A glutamate on a strand, its negative charge within reach of the binder's CDR3, was the most distinctive residue of this site on a BolA family transcriptional regulator from Pseudomonadota. The binder was a 125-residue nanobody, numbered sequentially along its chain rather than by an antibody scheme. None of these binders was made or tested, and all structures and binding effects are predictions.

Target sequence: MTSTLDLIREKLAVLEPEHISLEDDSAAHAGHAGAREGGHYQLTIVSAAFTGLNRVARHRLVYQTLGELMQTRIHALAIQALSPDEL

Starting nanobody: QVQLVESGGGVVQPGRSLRLSCAASGSISSIKIMGWYRQAPGKQRELVASIFRPIGLTNYADSVKGRFTISRDNSKNTMYLQMNSLKPEDTAVYYCYAIARLRTLSGRKRYNHYWGQGTQVTVSS

Co-folded model of the target and the binder:
């Protein structure tokens, strides 16, 4: 059984990250009268692929790489995308 | 350990096209990013387009999307920038650049930046 976290890591591997940290925050947002529509995740990712890109372009790259997961599995994604030069 | 040589700049009228080339030599297997920056007089150098080499993923500045196309020929270690529908605001010195990941003798990873000499593109009527 493939978790949403595993699917996210699998998709992001194409960016050859130096570091990736992914946290499932869904429990912190659960329990409201509305039904859950998907998970809340925090992502920190370090990849040379982000070098030279501004914040908007980095987020766009992450969204593009995740593809359909952004519509089917992920309700909210907090992104910290860094280049190796920024460590 | 990486050398970059640009060519293809020139003077053109608005609406015309140019193709820039960047030949890479040296320790080219370590290159993770290749791309183009530009710098107009009195302005900061800005990213135009880049390729993340491992998977060929491209990125473009919003000001050039739909008009410029970055590509590469892996057999010749040459990168290209096809610049269509050129506008006066595209006038700048265009620099090829690369980012390489290298290991030191201790095994540490370093990311080195390399720049070409620049090629002038002038778009004027």
């Amino acid at each position: 059984m493939t978790s949403t976290l595993d699917l996210i890591r699998e998709k992001l591997a194409v960016l050859e990250p130096e570091h990736i940290s992914l946290e499932d925050d869904s429990a912190a947002h659960a329990g409201h009268a509305g039904a859950r529509e998907g998970g809340h995740y925090q992502l920190t990712i370090v990849s040379a692929a982000f070098t030279g890109l501004n914040r908007v372009a980095r987020h766009r790259l992450v969204y593009q790489t995740l593809g359909e997961l952004m519509q089917t599995r992920i309700h909210a994604l907090a992104i910290q995308a860094l280049s190796p030069d920024e460590l | 350990q990486v050398q970059l040589v640009e060519s293809g700049g020139g003077v053109v009228q608005p609406g015309r096209s140019l193709r820039l080339s960047c030949a890479a030599s040296g320790s080219i297997s370590s290159i993770k990013i290749m791309g183009w920056y530009r710098q107009a007089p009195g302005k900061q150098r800005e990213l135009v387009a880049s390729i993340f080499r491992p998977i060929g993923l491209t990125n473009y500045a919003d000001s050039v999307k739909g008009r410029f196309t970055i590509s590469r020929d892996n057999s010749k270690n040459t990168m290209y920038l096809q610049m269509n529908s050129l506008k006066p605001e595209d006038t700048a010195v265009y620099y090829c650049y690369a980012i390489a990941r290298l290991r030191t003798l201790s095994g540490r990873k370093r990311y080195n930046h390399y720049w070409g000499q620049g090629t002038q593109v002038t778009v004027s009527s």

That glutamate was the target's E18, and its E16 and D85 added further acidic groups. Much of the remaining site was nonpolar, including the target's helical V14, L15, A48, A49 and L61. Every mutation below was in the nanobody, and each candidate was built from and compared with the best design so far.

The first candidate combined F to L at position 52 and P to A at position 54, in CDR2, with H to D at position 113 in CDR3. F52 had rested on the target's L15 and A49, P54 had touched E16, and H113 had hydrogen-bonded to D85. By the model, it was far less likely to bind, and no reliable pose emerged. An aspartate facing D85 may have been repelled, though the three effects could not be separated.

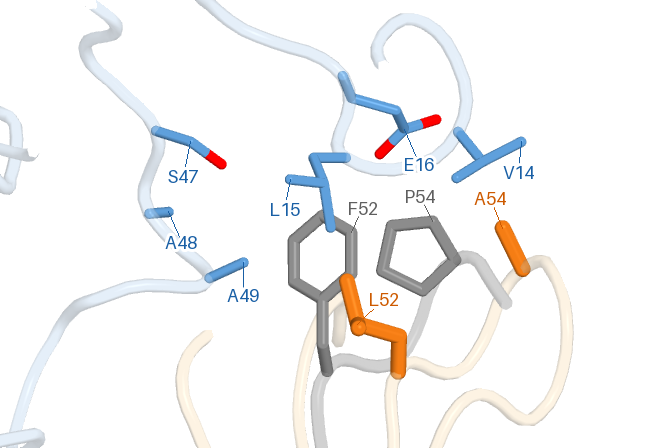
F to L at position 52 and P to A at position 54 near the target's L15, E16 and A49, with old side chains gray, new ones orange and target residues blue. In every panel, a dashed line is a polar contact in that particular model; the description keeps to bonds found in a majority of the models.

Next came P to K at position 54, L to I at position 57 and Y to R at position 111. P54 had met the target's E16 and L57 its L61, while Y111, in CDR3, had hydrogen-bonded to E18 and lain against E18, A48 and P84. The predicted effect was strongly negative. The model could not place this binder with confidence, so adding positive charge near acidic residues was evidently not enough.

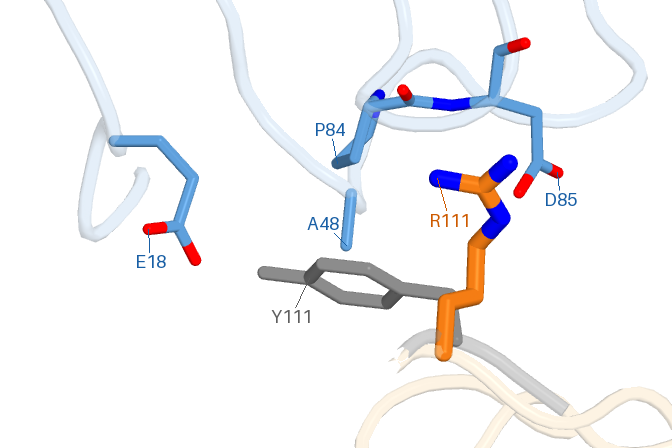
Y to R at position 111, laid onto the earlier design's pose, with the target's E18, A48, P84 and D85.

I to L at position 99 altered a CDR3 residue that sat against the target's loop residue T51. The modelled interface improved, and this became the best design so far. L99 touched the same threonine, so the contacts did not explain the gain. Leucine branches farther from the backbone and may simply have fitted more comfortably.

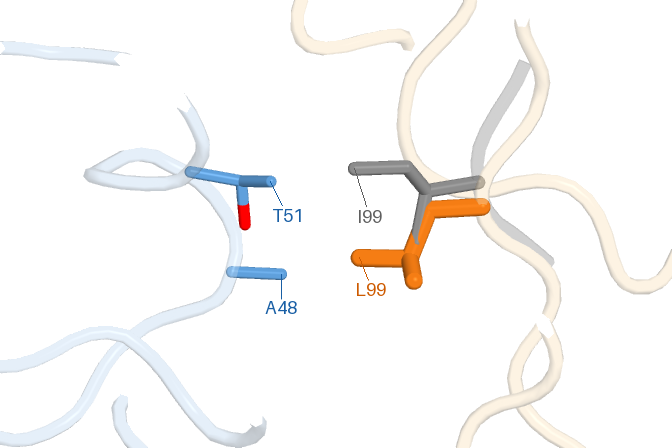
I to L at position 99, beside the target's A48 and T51.

Three CDR3 mutations followed: L to I at position 99, Y to I at position 111 and H to Y at position 113. L99 had contacted the target's T51, Y111 had spanned E18, A48 and P84, and H113 by then only grazed D85. The modelled interface deteriorated sharply, leaving no trustworthy pose. Undoing the leucine probably contributed, as might losing the ring and hydroxyl of Y111.

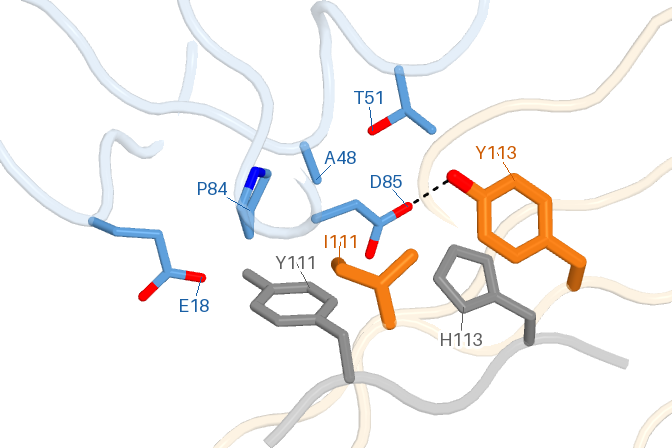
Y to I at position 111 and H to Y at position 113, near the target's E18, A48, P84 and D85.

F to L at position 52 was then tried alone, replacing a ring that covered the target's L15, A48 and A49. This candidate was less likely to bind, by the model. Leucine reached the same residues, and the binder gained a salt bridge from D62 to the target's R60 and closer contact between R101 and E18. However, the binder's L57, L99 and Y111 lost contact with L61, T51 and A48, respectively, suggesting that the larger ring helped seat the whole nanobody.

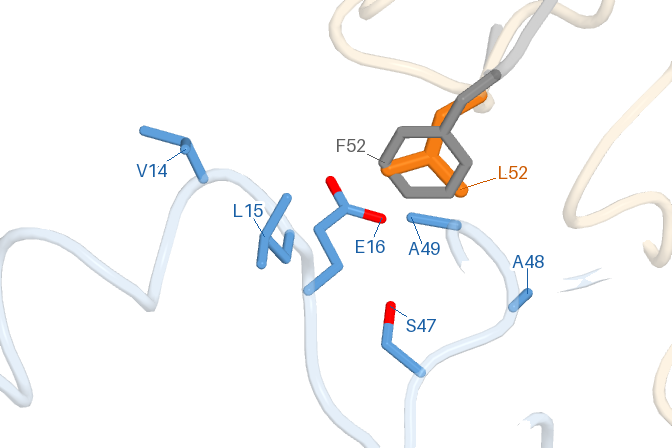
F to L at position 52, with the target's L15, A48 and A49.

R to Y at position 101 replaced a CDR3 arginine that formed a salt bridge with the target's E18. The predicted effect was negative. Y101 found no lasting partner, so a charge pair had apparently been given up with nothing in return.

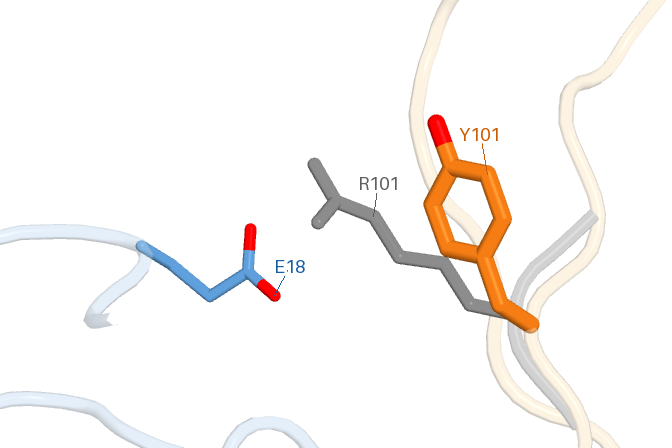
R to Y at position 101, near the target's E18.

Another candidate carried P to K at position 54, L to Q at position 99 and Y to R at position 111. The old residues had touched the target's E16, T51 and the E18, A48 and P84 patch, respectively. The model rated it much less likely to bind and gave no dependable pose. All three swaps made the surface more polar, which may have cost nonpolar contact.

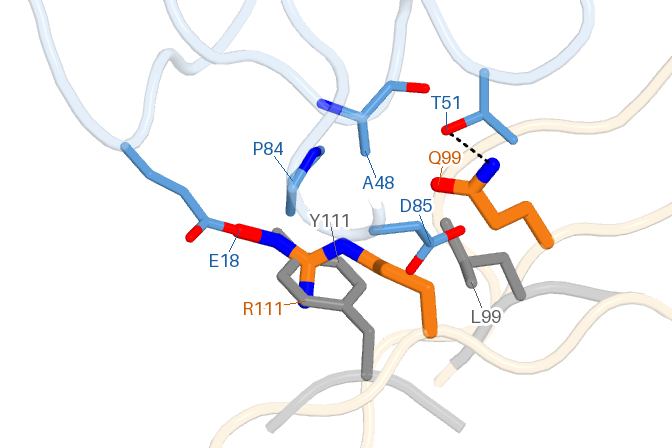
Y to R at position 111 and L to Q at position 99, with the target's E18, A48, T51, P84 and D85.

On its own, L to I at position 57 reshaped the CDR2 side chain lying on the target's L61. The predicted effect was about neutral, and leucine stayed. I57 also met L61, so this spot seemed indifferent to branching in a side chain of that size.

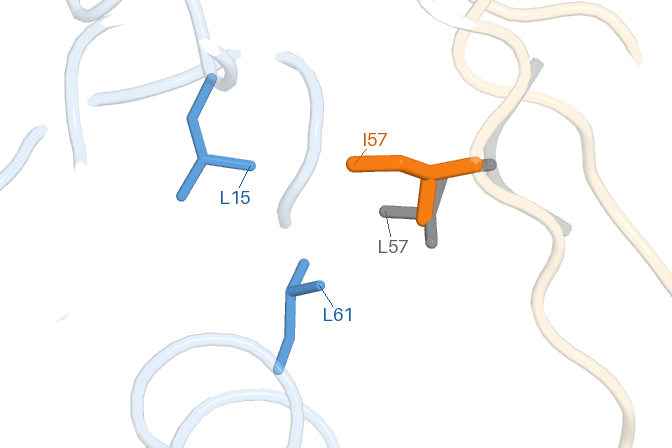
L to I at position 57, beside the target's L15 and L61.

Y to R at position 111 was also examined singly, replacing the tyrosine that hydrogen-bonded to the target's E18 and leaned on A48 and P84. The modelled interface deteriorated greatly. R111 kept P84 and made a salt bridge with D85, and the binder's R101 moved against E18, but position 111 no longer reached E18 or A48. The new charge pair apparently could not replace a ring and hydroxyl serving both polar and nonpolar partners.

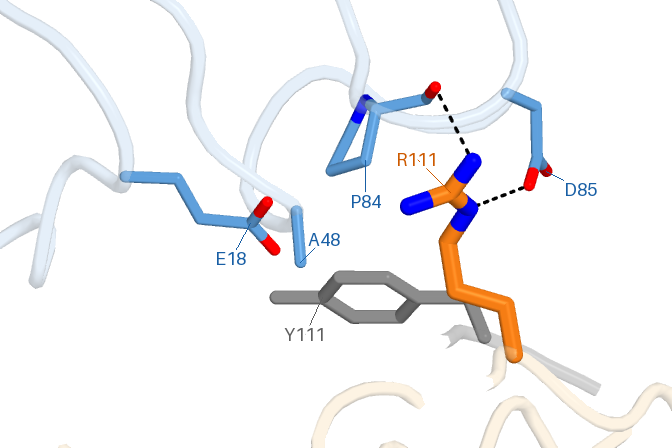
Y to R at position 111, among the target's E18, A48, P84 and D85.

The next candidate joined I to P at position 33 in CDR1, N to P at position 59 in CDR2 and Y to L at position 111. I33 had touched the target's A48, N59 its L53, and Y111 its E18, A48 and P84. The predicted effect was heavily negative, and the binder's placement was uncertain. The prolines could have distorted the backbone, and leucine could not supply the tyrosine's hydrogen bond.

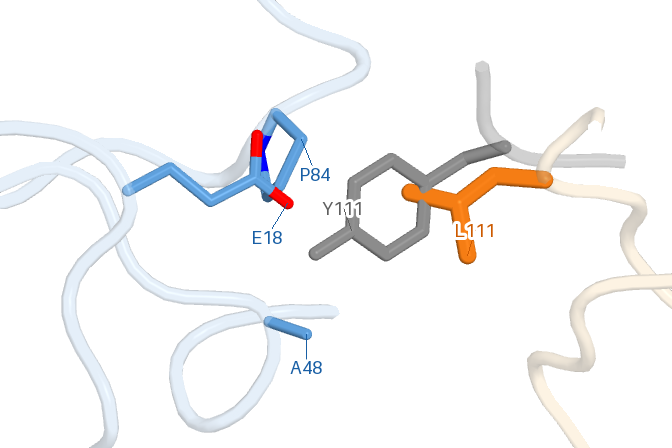
Y to L at position 111, with the target's E18, A48 and P84.

I to T at position 55 came with Y to W at position 97 and Y to D at position 111. I55, in CDR2, had rested on the target's V14, Y97, in CDR3, on T51, and Y111 on E18, A48 and P84. By the model, binding became far less likely. T55 and W97 kept their partners, whereas D111 sat near the target's negative E18 and D85. Repulsion and loss of the ring were plausible causes, though neither was isolated.

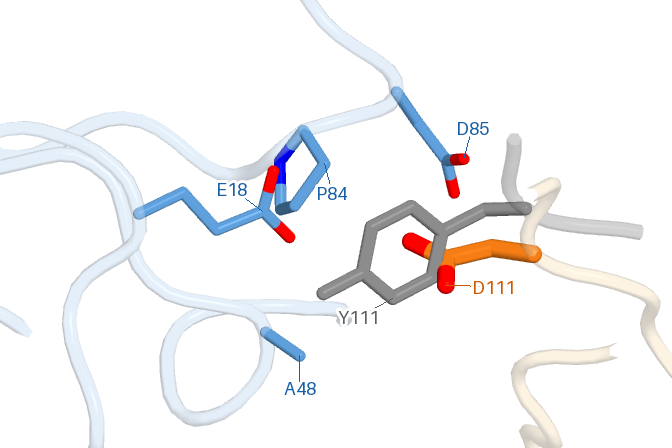
Y to D at position 111, near the target's E18, A48, P84 and D85.

P to D at position 54 changed only the proline that touched the target's E16. The modelled interface deteriorated. D54 made no steady contact, and although the binder's R53 formed a salt bridge with E16, its I33 and I55 came away from A48 and V14. An acid near E16 may have shifted the loop at the expense of nonpolar contacts.

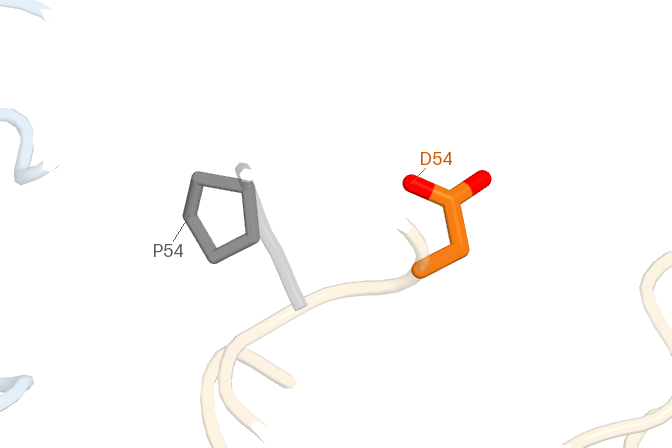
P to D at position 54, with the old binder laid onto the new pose and no target residue close enough to draw.

With H to R at position 113, the mutation fell on a histidine that only brushed the target's D85. The candidate was less likely to bind, by the model. R113 lay against D85 and formed a salt bridge, so the contacts did not account for the result. The cost of desolvating and ordering a long charged side chain may have outweighed the pairing.

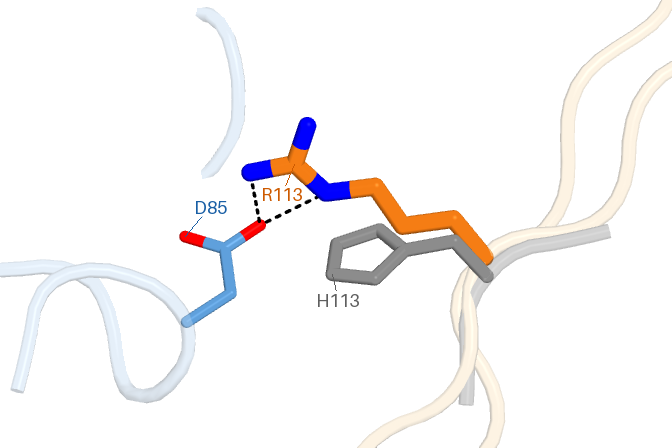
H to R at position 113, beside the target's D85.

I to N at position 33, N to Q at position 59 and Y to F at position 97 were then combined, at residues touching the target's A48, L53 and T51, respectively. The predicted effect was strongly negative, with no convincing pose. A polar asparagine may have suited A48 poorly, but the two conservative swaps could also have mattered.

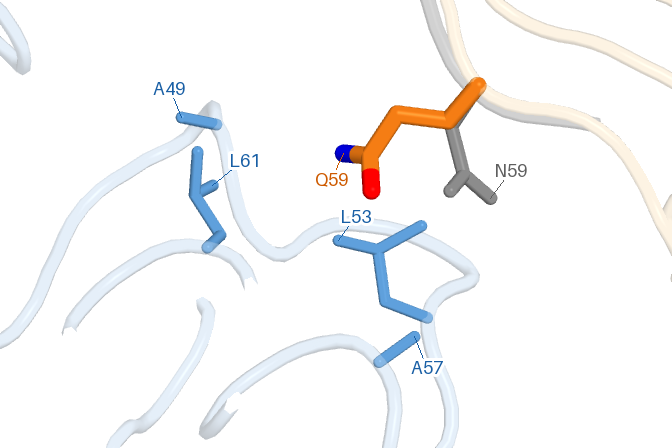
N to Q at position 59, laid onto the earlier design's pose, with the target's A49, L53, A57 and L61.

A further candidate had F to W at position 52, P to A at position 54 and Y to L at position 97. F52 had covered the target's L15, A48 and A49, P54 had met E16, and Y97 had met T51. The modelled interface deteriorated severely, and no pose could be trusted. Tryptophan may have been too bulky there, though it was never tried alone.

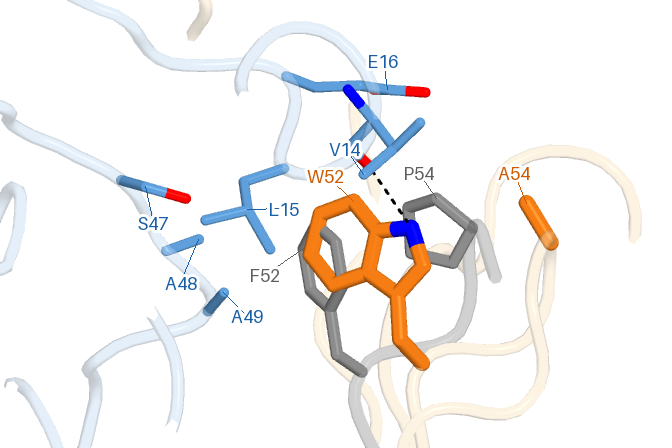
F to W at position 52 and P to A at position 54, near the target's L15, E16, A48 and A49.

F to L at position 52 returned alongside R to E at position 103 and H to M at position 113. F52 had lain on the target's L15, A48 and A49, R103 in CDR3 had no steady partner, and H113 skimmed D85. The model made this candidate much less likely to bind and could not settle its position. The leucine had already been unfavorable alone, and extra negative charge near an acidic site may have added to that.

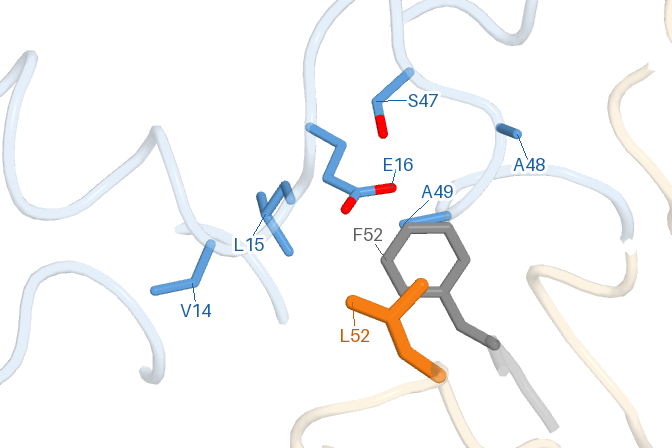
F to L at position 52, facing the target's L15, A48 and A49.

I to L at position 33 accompanied Y to R at position 111 and N to Y at position 112. I33 had touched the target's A48, Y111 had engaged E18, A48 and P84, and N112 had no regular contact. The predicted effect was negative. L33 moved to T51 and Y112 stayed unengaged. R111 formed salt bridges with E18 and D85, touched P84 and hydrogen-bonded to its backbone. That network may explain why the loss was smaller than with arginine alone, but neither position 33 nor 111 now reached A48.

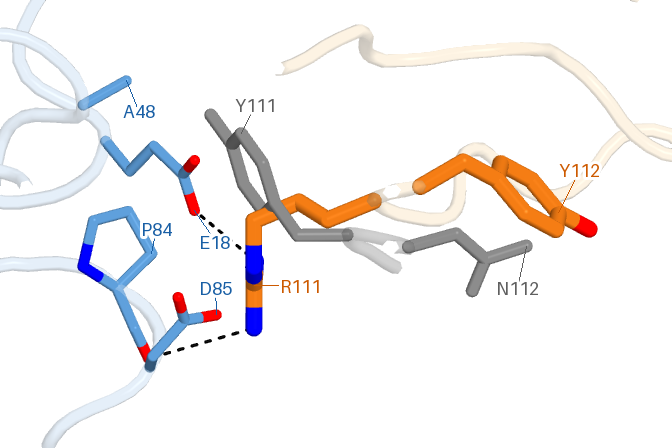
Y to R at position 111 and N to Y at position 112, with the target's E18, A48, P84 and D85.

Another set comprised P to A at position 54, L to F at position 57 and K to P at position 109. P54 had touched the target's E16, L57 its L61, and K109, in CDR3, had only faint contact with E18. The modelled interface improved greatly, and all three mutations were kept. F57 spread across the target's R60, L61 and Q64, the new A54 grazed V14, and P109 lay against E18. The binder's R108 took over the E18 salt bridge from R101, while I33 and F52 lost contact with A48. The ring's broader coverage of the helix and a stiffer CDR3 were plausible reasons, but no mutation could be credited individually.

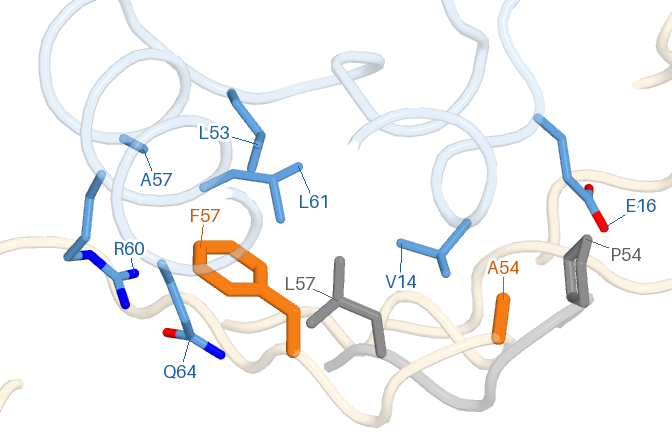
L to F at position 57 and P to A at position 54, with the target's V14, E16, R60, L61 and Q64.

That candidate was the best overall, carrying A54, F57, L99 and P109. Its predicted interface was confident, and by the model it was far more likely to bind than the starting nanobody.

Final nanobody: QVQLVESGGGVVQPGRSLRLSCAASGSISSIKIMGWYRQAPGKQRELVASIFRAIGFTNYADSVKGRFTISRDNSKNTMYLQMNSLKPEDTAVYYCYALARLRTLSGRPRYNHYWGQGTQVTVSS

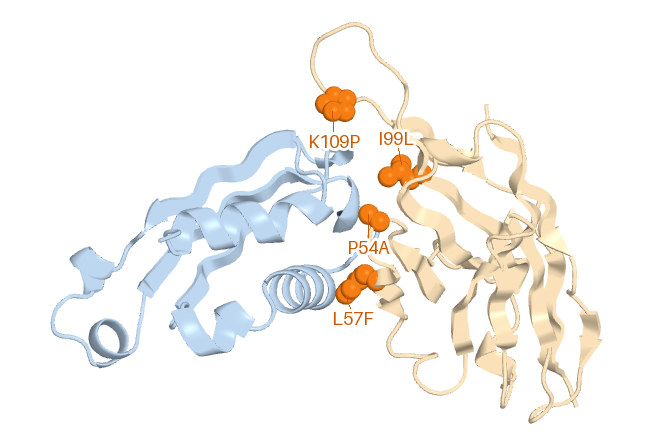
The whole final complex, with the target pale blue, the binder pale orange and side chains that differ from the start as orange spheres.

The predictions favored nonpolar coverage supported by well-placed polar partners. On the binder, that meant phenylalanine at position 52 over the target's L15 and A49, leucine at 99 against T51, and tyrosine at 111 over A48 and P84. Tyrosine outperformed arginine directly, and every candidate replacing it fared worse, although its hydrogen bond to E18 was absent from the final model. Phenylalanine at 57, along the target's R60, L61 and Q64, was favored in combination with A54 and P109. The binder's I33 on A49, I55 on V14, and N59 touching L53 and hydrogen-bonding to R60 completed this surface.

For the target's acids, the best model paired the binder's K32 with E16, R108 with E18 and H113 with D85. The predictions argued against acidic side chains at binder positions 54 and 111, shrinking F52 to leucine, removing an E18 salt bridge without a replacement, and putting arginine at 111 or 113 merely to gain a charge pair.